Substitutions in an antibody Fv against a bacterial YCII-related domain

The surface covered by this antibody Fv consists of a helix, the loop that follows it, and a few neighbouring strand and loop residues, together with a glutamate on another helix. It belongs to a bacterial YCII-related domain-containing protein, and it mixes small residues with long, charged side chains.

Target sequence: MAYFAVRYSYSDDPRLDEIRPEHRAFLGRLAESGSLQASGPYVDVKPASALLIFRADSADEVRSLLEDDPFQQHGLVAGIDVTEWNPVIGIFADQR

Starting Fv: VH: EVQLVESGAEVKKPGSSVKVSCKASGGSFSRDALSWVRQAPGQGLEWMGRIVPSYDDIRYAQKFQGRVTITADESTSTAYMELSSLRSEDTAVYYCARTDVSIDASAYFYWGQGTTVTVSS VL: QSALTQPASVSGSLGQSVTISCTGTSSDVIFVLLLSWYQQHPGKAPNLMIYDGKRASGVSNRFSGSKSGNTASLTISGLQAEDEADYYCSSFTLGSHRVFGGGTKLTVL

Folding the sequences together gives this model.
Amino acid sequence: MAYFAVRYSYSDDPRLDEIRPEHRAFLGRLAESGSLQASGPYVDVKPASALLIFRADSADEVRSLLEDDPFQQHGLVAGIDVTEWNPVIGIFADQR
Amino acid sequence: EVQLVESGAEVKKPGSSVKVSCKASGGSFSRDALSWVRQAPGQGLEWMGRIVPSYDDIRYAQKFQGRVTITADESTSTAYMELSSLRSEDTAVYYCARTDVSIDASAYFYWGQGTTVTVSS
Amino acid sequence: QSALTQPASVSGSLGQSVTISCTGTSSDVIFVLLLSWYQQHPGKAPNLMIYDGKRASGVSNRFSGSKSGNTASLTISGLQAEDEADYYCSSFTLGSHRVFGGGTKLTVL
Repeated sequence: MAYFAVRYSYSDDPRLDEIRPEHRAFLGRLAESGSLQASGPYVDVKPASALLIFRADSADEVRSLLEDDPFQQHGLVAGIDVTEWNPVIGIFADQR
Repeated sequence: EVQLVESGAEVKKPGSSVKVSCKASGGSFSRDALSWVRQAPGQGLEWMGRIVPSYDDIRYAQKFQGRVTITADESTSTAYMELSSLRSEDTAVYYCARTDVSIDASAYFYWGQGTTVTVSS
Repeated sequence: QSALTQPASVSGSLGQSVTISCTGTSSDVIFVLLLSWYQQHPGKAPNLMIYDGKRASGVSNRFSGSKSGNTASLTISGLQAEDEADYYCSSFTLGSHRVFGGGTKLTVL
């Protein structure tokens, strides 16, 4: 079980606002299950993007978990960069 | 089928501790969130905290922070809740409740039968 | 005060319909889309009825869930005597803290 940092880049599409409630509910389920540890948008960034922190066995598991995201299902995700991340200092390091 | 069986009723003195167990059978013990929910006589449901065993991800309600400890033993598929510094207001039925990540990680599909804890002199 | 507000009681006659409401008090802390409903008979554990607007396995189609804005509703049609129980809504906050509404006692007249 390792940590993964995800940069989640969105399309410049007005449907983001329409679909965002379902997207947030999807992420809320992942947070309740424990796989998603943190999520938030980057402030004042173009194109709009977010950081997600996962605990998973592999990057492929993280990509698989994200396949059901309403943003992906509606074609609103422009890019997904999944990188294994080693938290050595701070609250995530304390969970190890 | 998933079943949750809790430990038996307890009578405790003020200032002591109680540890309630919840043994799960069936389903995916390690991946499903298991919560503790209590209900004082004539009162509503009160969430105390939860654990996701595979991540050792533990969350506590602020009201109980510092008095409650939730743990899990994956080898026996058993979760525990320990509540310390008991007072009469802690008299309640204590339920364990479990999600099912294969269906919906946000709802409690399975409930234990409840453990009555009575705190009296 | 609970972050989810329910009426303390509702009543209806046999064969009628009733609606129980559950309203979130803050738009930034409650996921109404993840709201679930539980039925509890006296002396029994709660039982899941509705999750995300869907009926749990084995729940009669007389039970339905809906939502609008920050309010979720449980509707029970064709009321029967055994529907007399306490009903709780539940969801969670951004910090993964679960909350329950205060409960609604349904009386069947």

Residues are numbered sequentially along each chain, without an antibody numbering scheme. Binder residues are marked heavy or light, and all others belong to the target. Each design is compared with the parent sequence, meaning the best design up to that point. All structures and binding effects described here are predicted by computation, and none is measured in a laboratory.

Heavy D57P gives a worse predicted binder. In the parent sequence, this CDR-H2 aspartate hydrogen bonds to Q37 on a target strand. Proline only grazes Q37 and Q95, and the backbone hydrogen bond between nearby heavy Y55 and target R55 also disappears. Proline has no polar side chain to offer the glutamine, and its ring may also constrain the loop unfavourably.

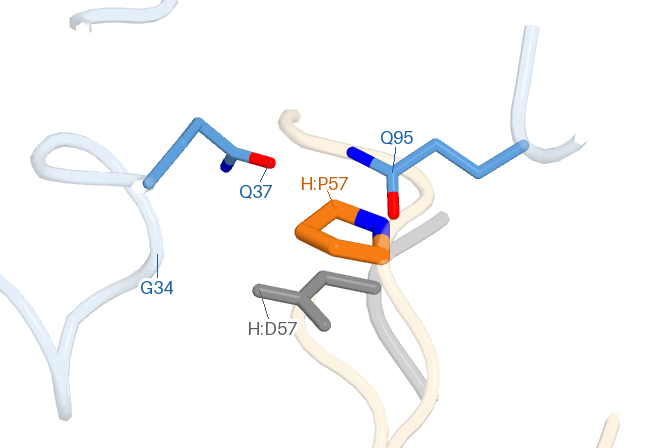
Heavy D57P is shown with the old side chain in gray, the new one in orange, and target G34, Q37 and Q95 in blue. The close-ups each come from a single predicted structure, whose polar contacts are dashed; the text follows the consensus of the predictions, so the two can differ.

With heavy A33H, predicted binding drops sharply. The CDR-H1 alanine lies just within reach of target E32, whereas the histidine variant cannot be placed reliably on the target. A plausible reading is that the space beside E32 is too tight for an imidazole ring.

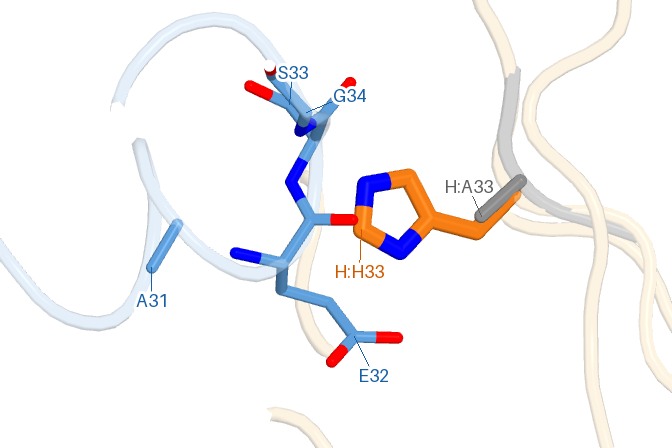
Heavy A33H is laid onto the parent pose beside target A31, E32, S33 and G34.

The heavy Y55E variant is expected to bind the target less well. The CDR-H2 tyrosine rests against target M1, G34, S35 and R55, and shares a backbone hydrogen bond with the last. The glutamate variant has an uncertain pose. Although a negative charge might seem suited to the target arginine, it probably cannot replace the broad packing surface of a ring.

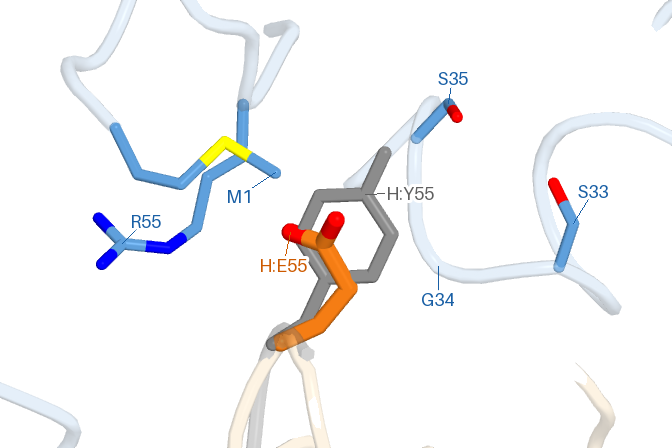
Heavy Y55E is shown with target M1, S33, G34, S35 and R55.

Heavy A33Y hurts computed binding severely. The alanine's slight contact with target E32 gives way to a complex with no dependable geometry. Tyrosine and histidine differ in chemistry but both carry bulky rings, which supports crowding as the cause.

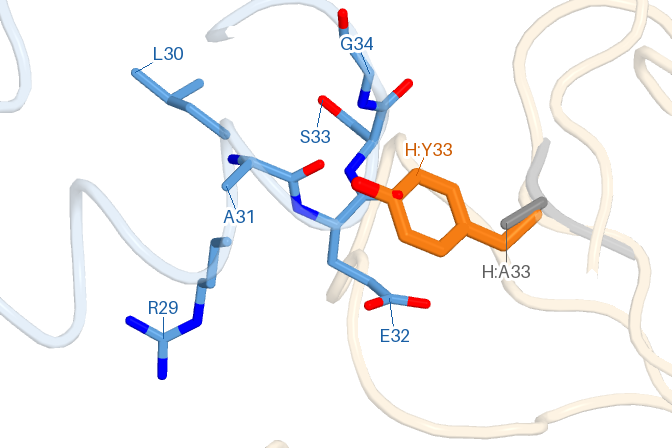
Heavy A33Y is superimposed on the parent pose near target R29, L30, A31, E32, S33 and G34.

Predicted binding after light F92E is much weaker. The CDR-L3 phenylalanine lies against target G28, where the absence of a side chain exposes the helix backbone. No trustworthy arrangement emerges for the glutamate variant. The substitution removes a nonpolar surface and may bring a negative charge too close to target E32.

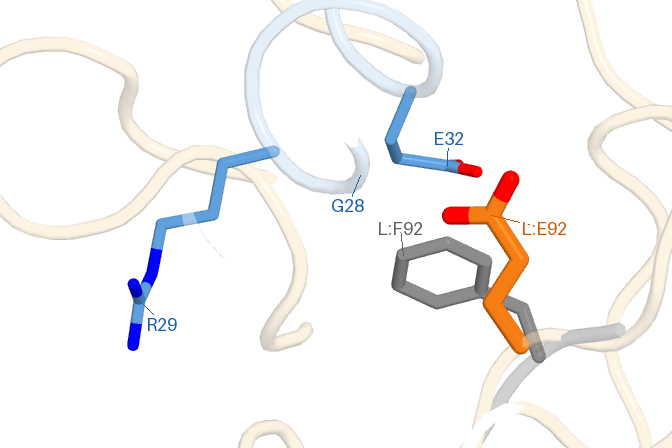
Light F92E is laid onto the parent pose with target G28, R29 and E32.

With light D52Q, modelled binding holds about steady against the parent sequence. The CDR-L2 aspartate forms a salt bridge with target R29. Glutamine still lies against that arginine without pairing with its charge, and the salt bridge from heavy D104 to R29 is lost as well. These charge pairs therefore seem to add little, perhaps because water competes for them. The substitution is not carried forward.

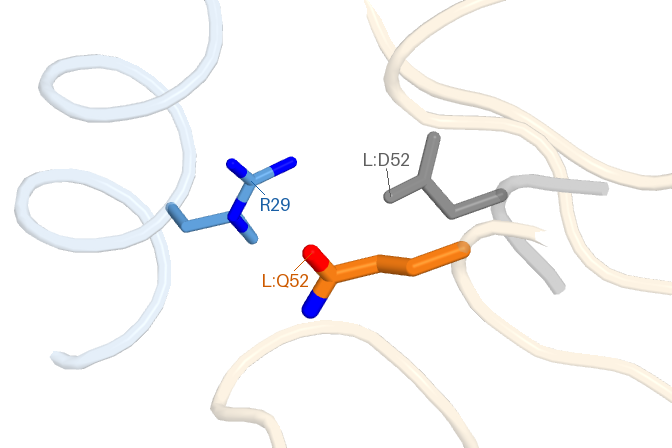
Light D52Q is shown beside target R29.

Heavy R50H yields a far worse binder in the prediction. The arginine, in CDR-H2, only brushes target A31 and E32, and the position of the histidine variant is unresolved. Such slight contacts do not explain so large a loss, although a long, positive side chain could complement E32 in a way that a shorter, mostly neutral histidine cannot.

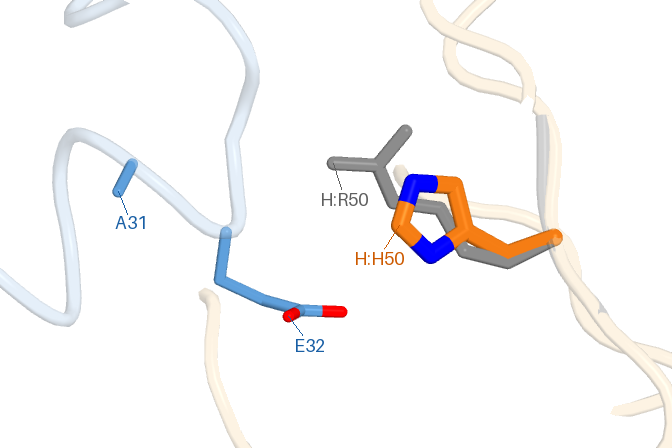
Heavy R50H is overlaid on the parent pose next to target A31 and E32.

Given heavy Y55Q, computed binding falls. Glutamine preserves the backbone hydrogen bond to target R55 and still meets G34 and R55, but it gives up the tyrosine's packing against M1 and S35. Since neutral glutamine and charged glutamate both do worse, loss of the aromatic ring is a likelier cause than charge alone.

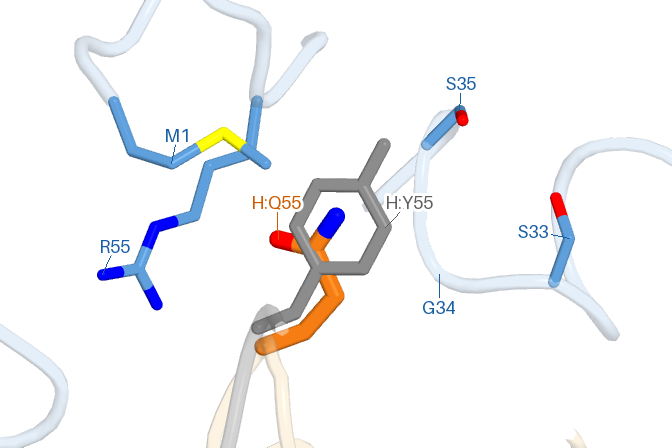
Heavy Y55Q is shown among target M1, S33, G34, S35 and R55.

The light L34F variant is predicted to bind more weakly. The CDR-L1 leucine fits against A25, G28 and R29 on the target helix, while phenylalanine keeps only A25 and R29. Light L33 also loses its packing with target P21, and heavy D104 loses its salt bridge to R29. The larger, flatter side chain appears to disturb the fit of its neighbours even though it remains hydrophobic.

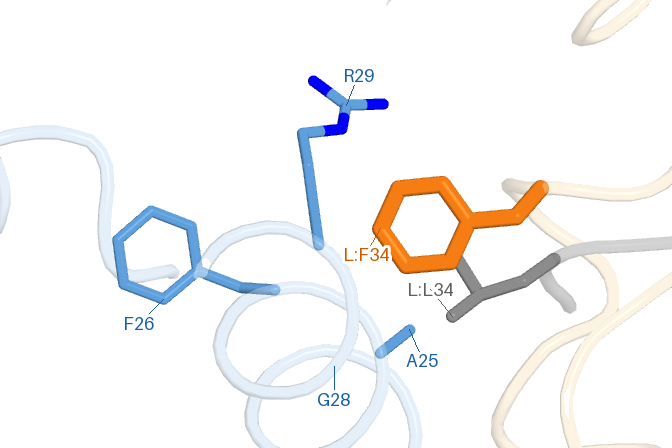
Light L34F is shown against target A25, F26, G28 and R29.

Heavy S106D does considerable harm to predicted binding. This CDR-H3 serine sits at the margin of target R29 and E32, and the aspartate variant settles into no reliable pose. Repulsion from E32, or the cost of partly burying a charge, may outweigh any attraction to R29.

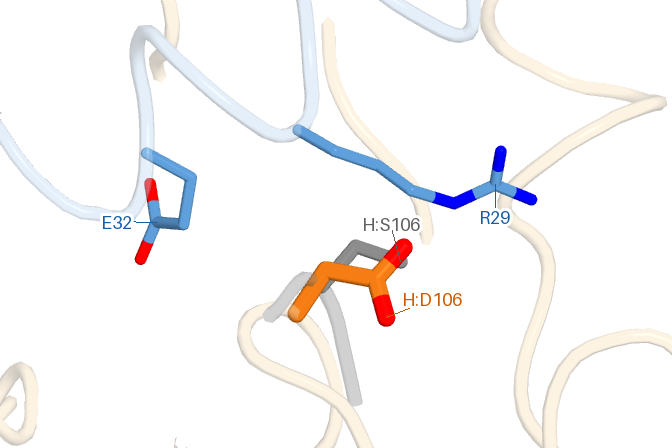
Heavy S106D is shown with target R29 and E32.

Modelled binding after heavy Y55F is stronger. Phenylalanine retains the packing against target M1, G34, S35 and R55, along with the backbone hydrogen bond to R55. Elsewhere, light F31 gains contact with target R24, A25 and G28. The ring thus seems to be the useful part of the tyrosine, and removing the hydroxyl may let the Fv seat more closely, although the unchanged local contacts do not show how. This design becomes the parent sequence.

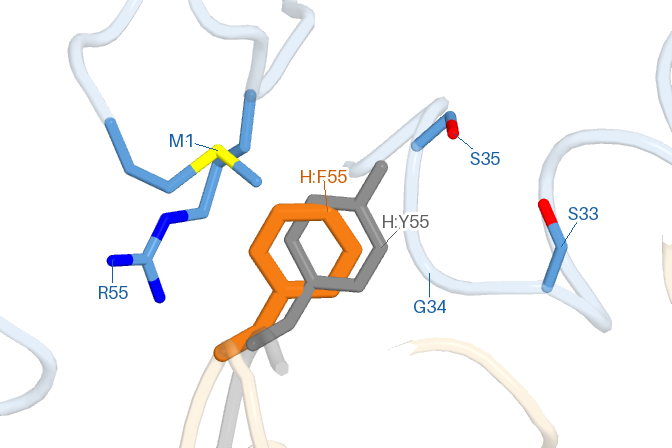
Heavy Y55F is shown beside target M1, S33, G34, S35 and R55.

With light S96A, predicted binding deteriorates greatly relative to the new parent sequence. Serine and alanine at this CDR-L3 position both make only glancing contact with target A31 and E32. A hydroxyl capable of hydrogen bonding is removed, but the contacts do not account for the loss.

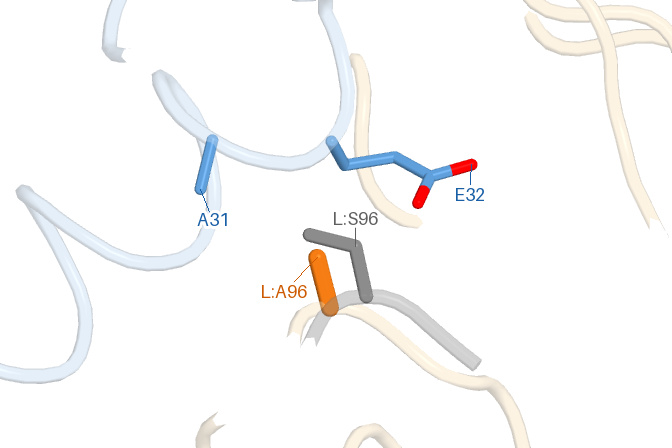
Light S96A is shown near target A31 and E32.

Heavy R50G makes a much poorer predicted binder. Glycine removes the side chain that reaches toward target A31 and E32, and the resulting complex is poorly defined. Added backbone flexibility could contribute, but the similar result with histidine suggests a need for the length and charge of arginine.

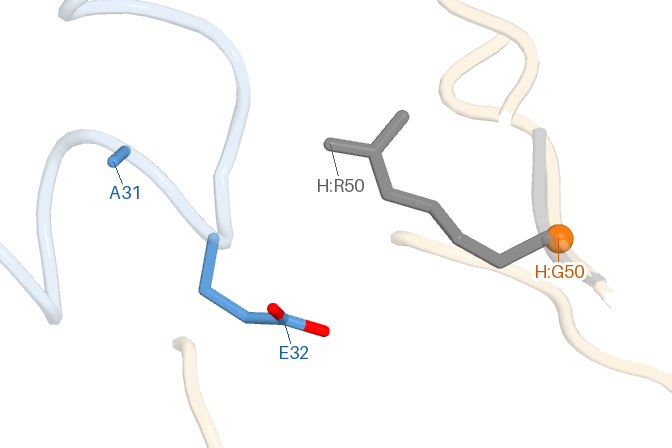
Heavy R50G is laid onto the parent pose alongside target A31 and E32.

Expected binding falls steeply with heavy D57Y. The aspartate hydrogen bonds to target Q37, whereas the tyrosine variant cannot be positioned with confidence. Taken with the proline result, this suggests that the site suits a short polar side chain able to meet the glutamine's amide. Tyrosine may also be too large for it.

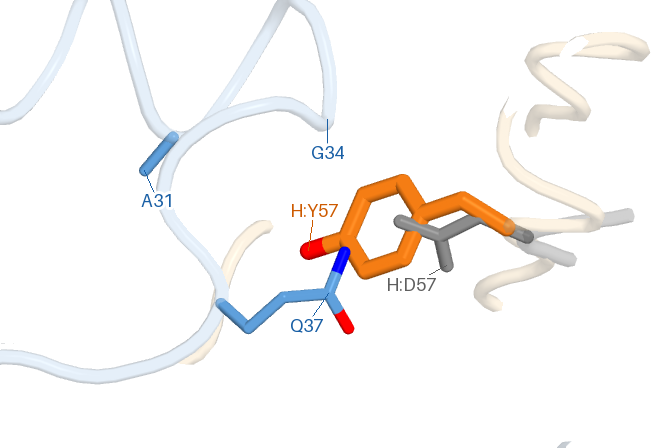
Heavy D57Y is shown with target A31, G34 and Q37.

The light F92L variant is predicted to bind the target better. In the current parent sequence the phenylalanine contacts target G28 and E32, and leucine keeps only E32. Around it, however, heavy A33 now packs against E32, heavy R50 hydrogen bonds to the E32 backbone, and light S96 hydrogen bonds to the A31 backbone. In exchange, light F31 loses target A25 and light L34 loses G28. A smaller side chain that, unlike glutamate, stays nonpolar may let both chains close around the end of the helix. The substitution joins heavy Y55F in the parent sequence.

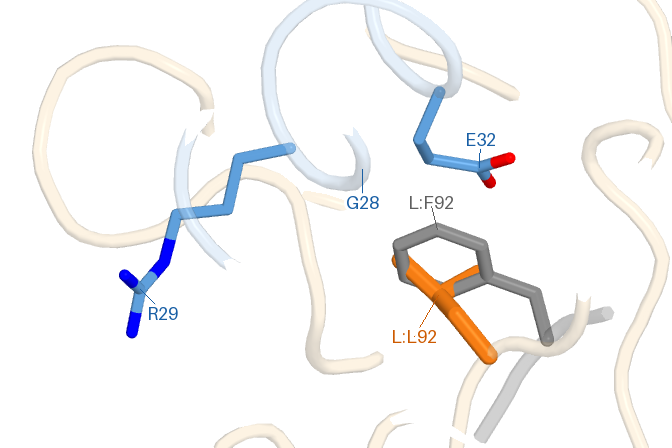
Light F92L is shown against target G28, R29 and E32.

Heavy A33P helps computed binding. Proline rests against target E32 as alanine does, and new packing appears between heavy V101 and target S33, heavy A105 and target E32, and light V29 and target P21. Proline is compact compared with histidine or tyrosine, so it probably fits the limited space, and its restricted backbone may steady CDR-H1. It too is carried forward.

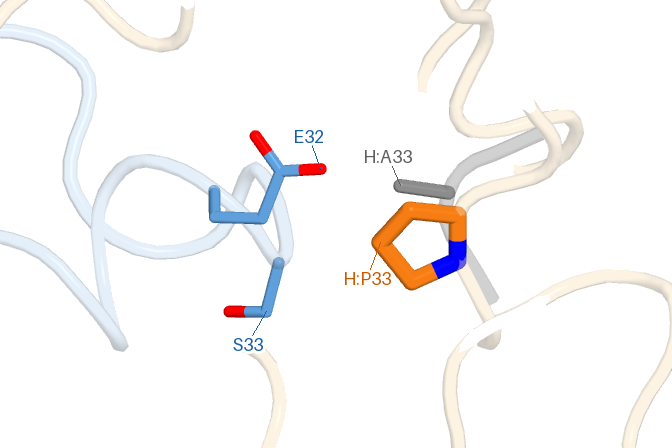
Heavy A33P is shown beside target E32 and S33.

Predicted binding after light S96A, made this time in the updated parent sequence, is about the same. The serine's hydrogen bond to the backbone of target A31 is lost, and alanine merely skirts A31 and E32. The contacts at this position do not explain why a previously costly substitution is now tolerated, though the added packing nearby may compensate. The parent sequence keeps its serine.

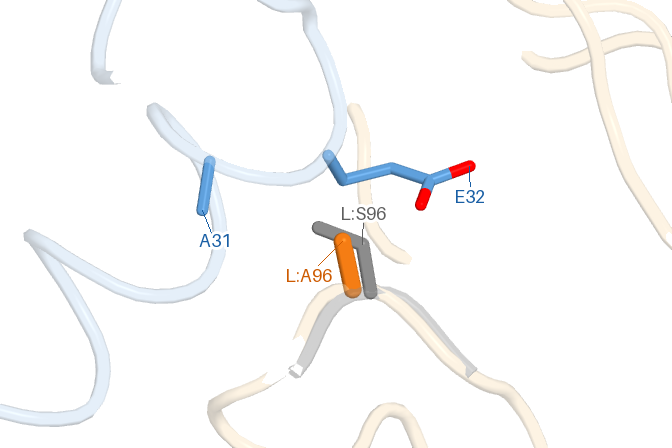
Light S96A is shown with target A31 and E32.

With light L33S, modelled binding declines from that of the parent sequence. Serine preserves the backbone hydrogen bond to target R29 but loses the CDR-L1 leucine's packing against P21 and A25. Heavy V101 also loses its packing with target S33, and heavy A105 with R29 and E32. The leucine's hydrophobic contact at one end of the helix may therefore help hold CDR-H3 against the other. The leucine is retained.

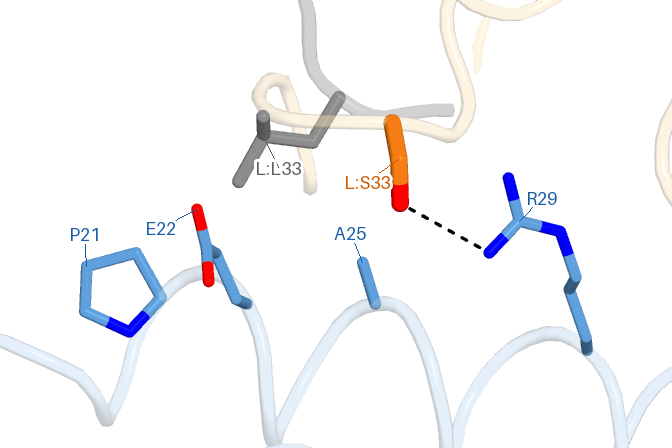
Light L33S is shown near target P21, E22, A25 and R29.

The best design overall is heavy A33P + heavy Y55F + light F92L. It is predicted to bind far better than the starting Fv, and its interface is modelled with confidence.

Its sequence is: VH: EVQLVESGAEVKKPGSSVKVSCKASGGSFSRDPLSWVRQAPGQGLEWMGRIVPSFDDIRYAQKFQGRVTITADESTSTAYMELSSLRSEDTAVYYCARTDVSIDASAYFYWGQGTTVTVSS VL: QSALTQPASVSGSLGQSVTISCTGTSSDVIFVLLLSWYQQHPGKAPNLMIYDGKRASGVSNRFSGSKSGNTASLTISGLQAEDEADYYCSSLTLGSHRVFGGGTKLTVL

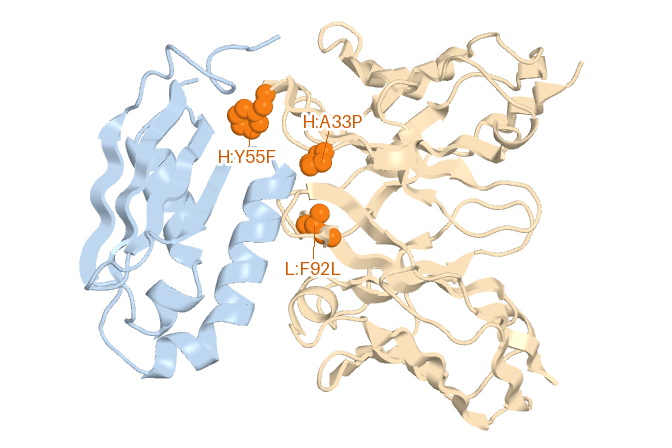
The whole final complex is shown with the target in pale blue, the binder in pale orange, and the side chains that differ from the start as orange spheres.

Against this target, the predictions favour nonpolar side chains matched in size to each part of the surface. Heavy position 55 does best with an aromatic ring over target M1, G34, S35 and R55, with phenylalanine preferred to tyrosine. Leucines suit light positions 33 and 34, which together cover target P21, A25 and R29, and leucine also suits light position 92 beside E32. Heavy position 33 meets the same glutamate and favours a compact residue, proline being the best of those tried.

Among polar residues, the predictions favour keeping heavy R50, which in the best design forms a salt bridge with target E32 and hydrogen bonds to the backbone of A31 and E32, and heavy D57, which meets Q37. Serine is the safer choice at light position 96, although its value depends on the surrounding sequence. The charge of light D52 appears dispensable, while the salt bridges from heavy R31 to target D57 and E61, and from light D28 to target R24, remain untested. The substitutions to avoid, on this computed evidence, are bulky aromatic rings at heavy positions 33 and 57 or light position 34, proline at heavy position 57, shortening of heavy R50, polar replacements at heavy position 55 or light position 33, and new negative charges near target E32 at light position 92 or heavy position 106.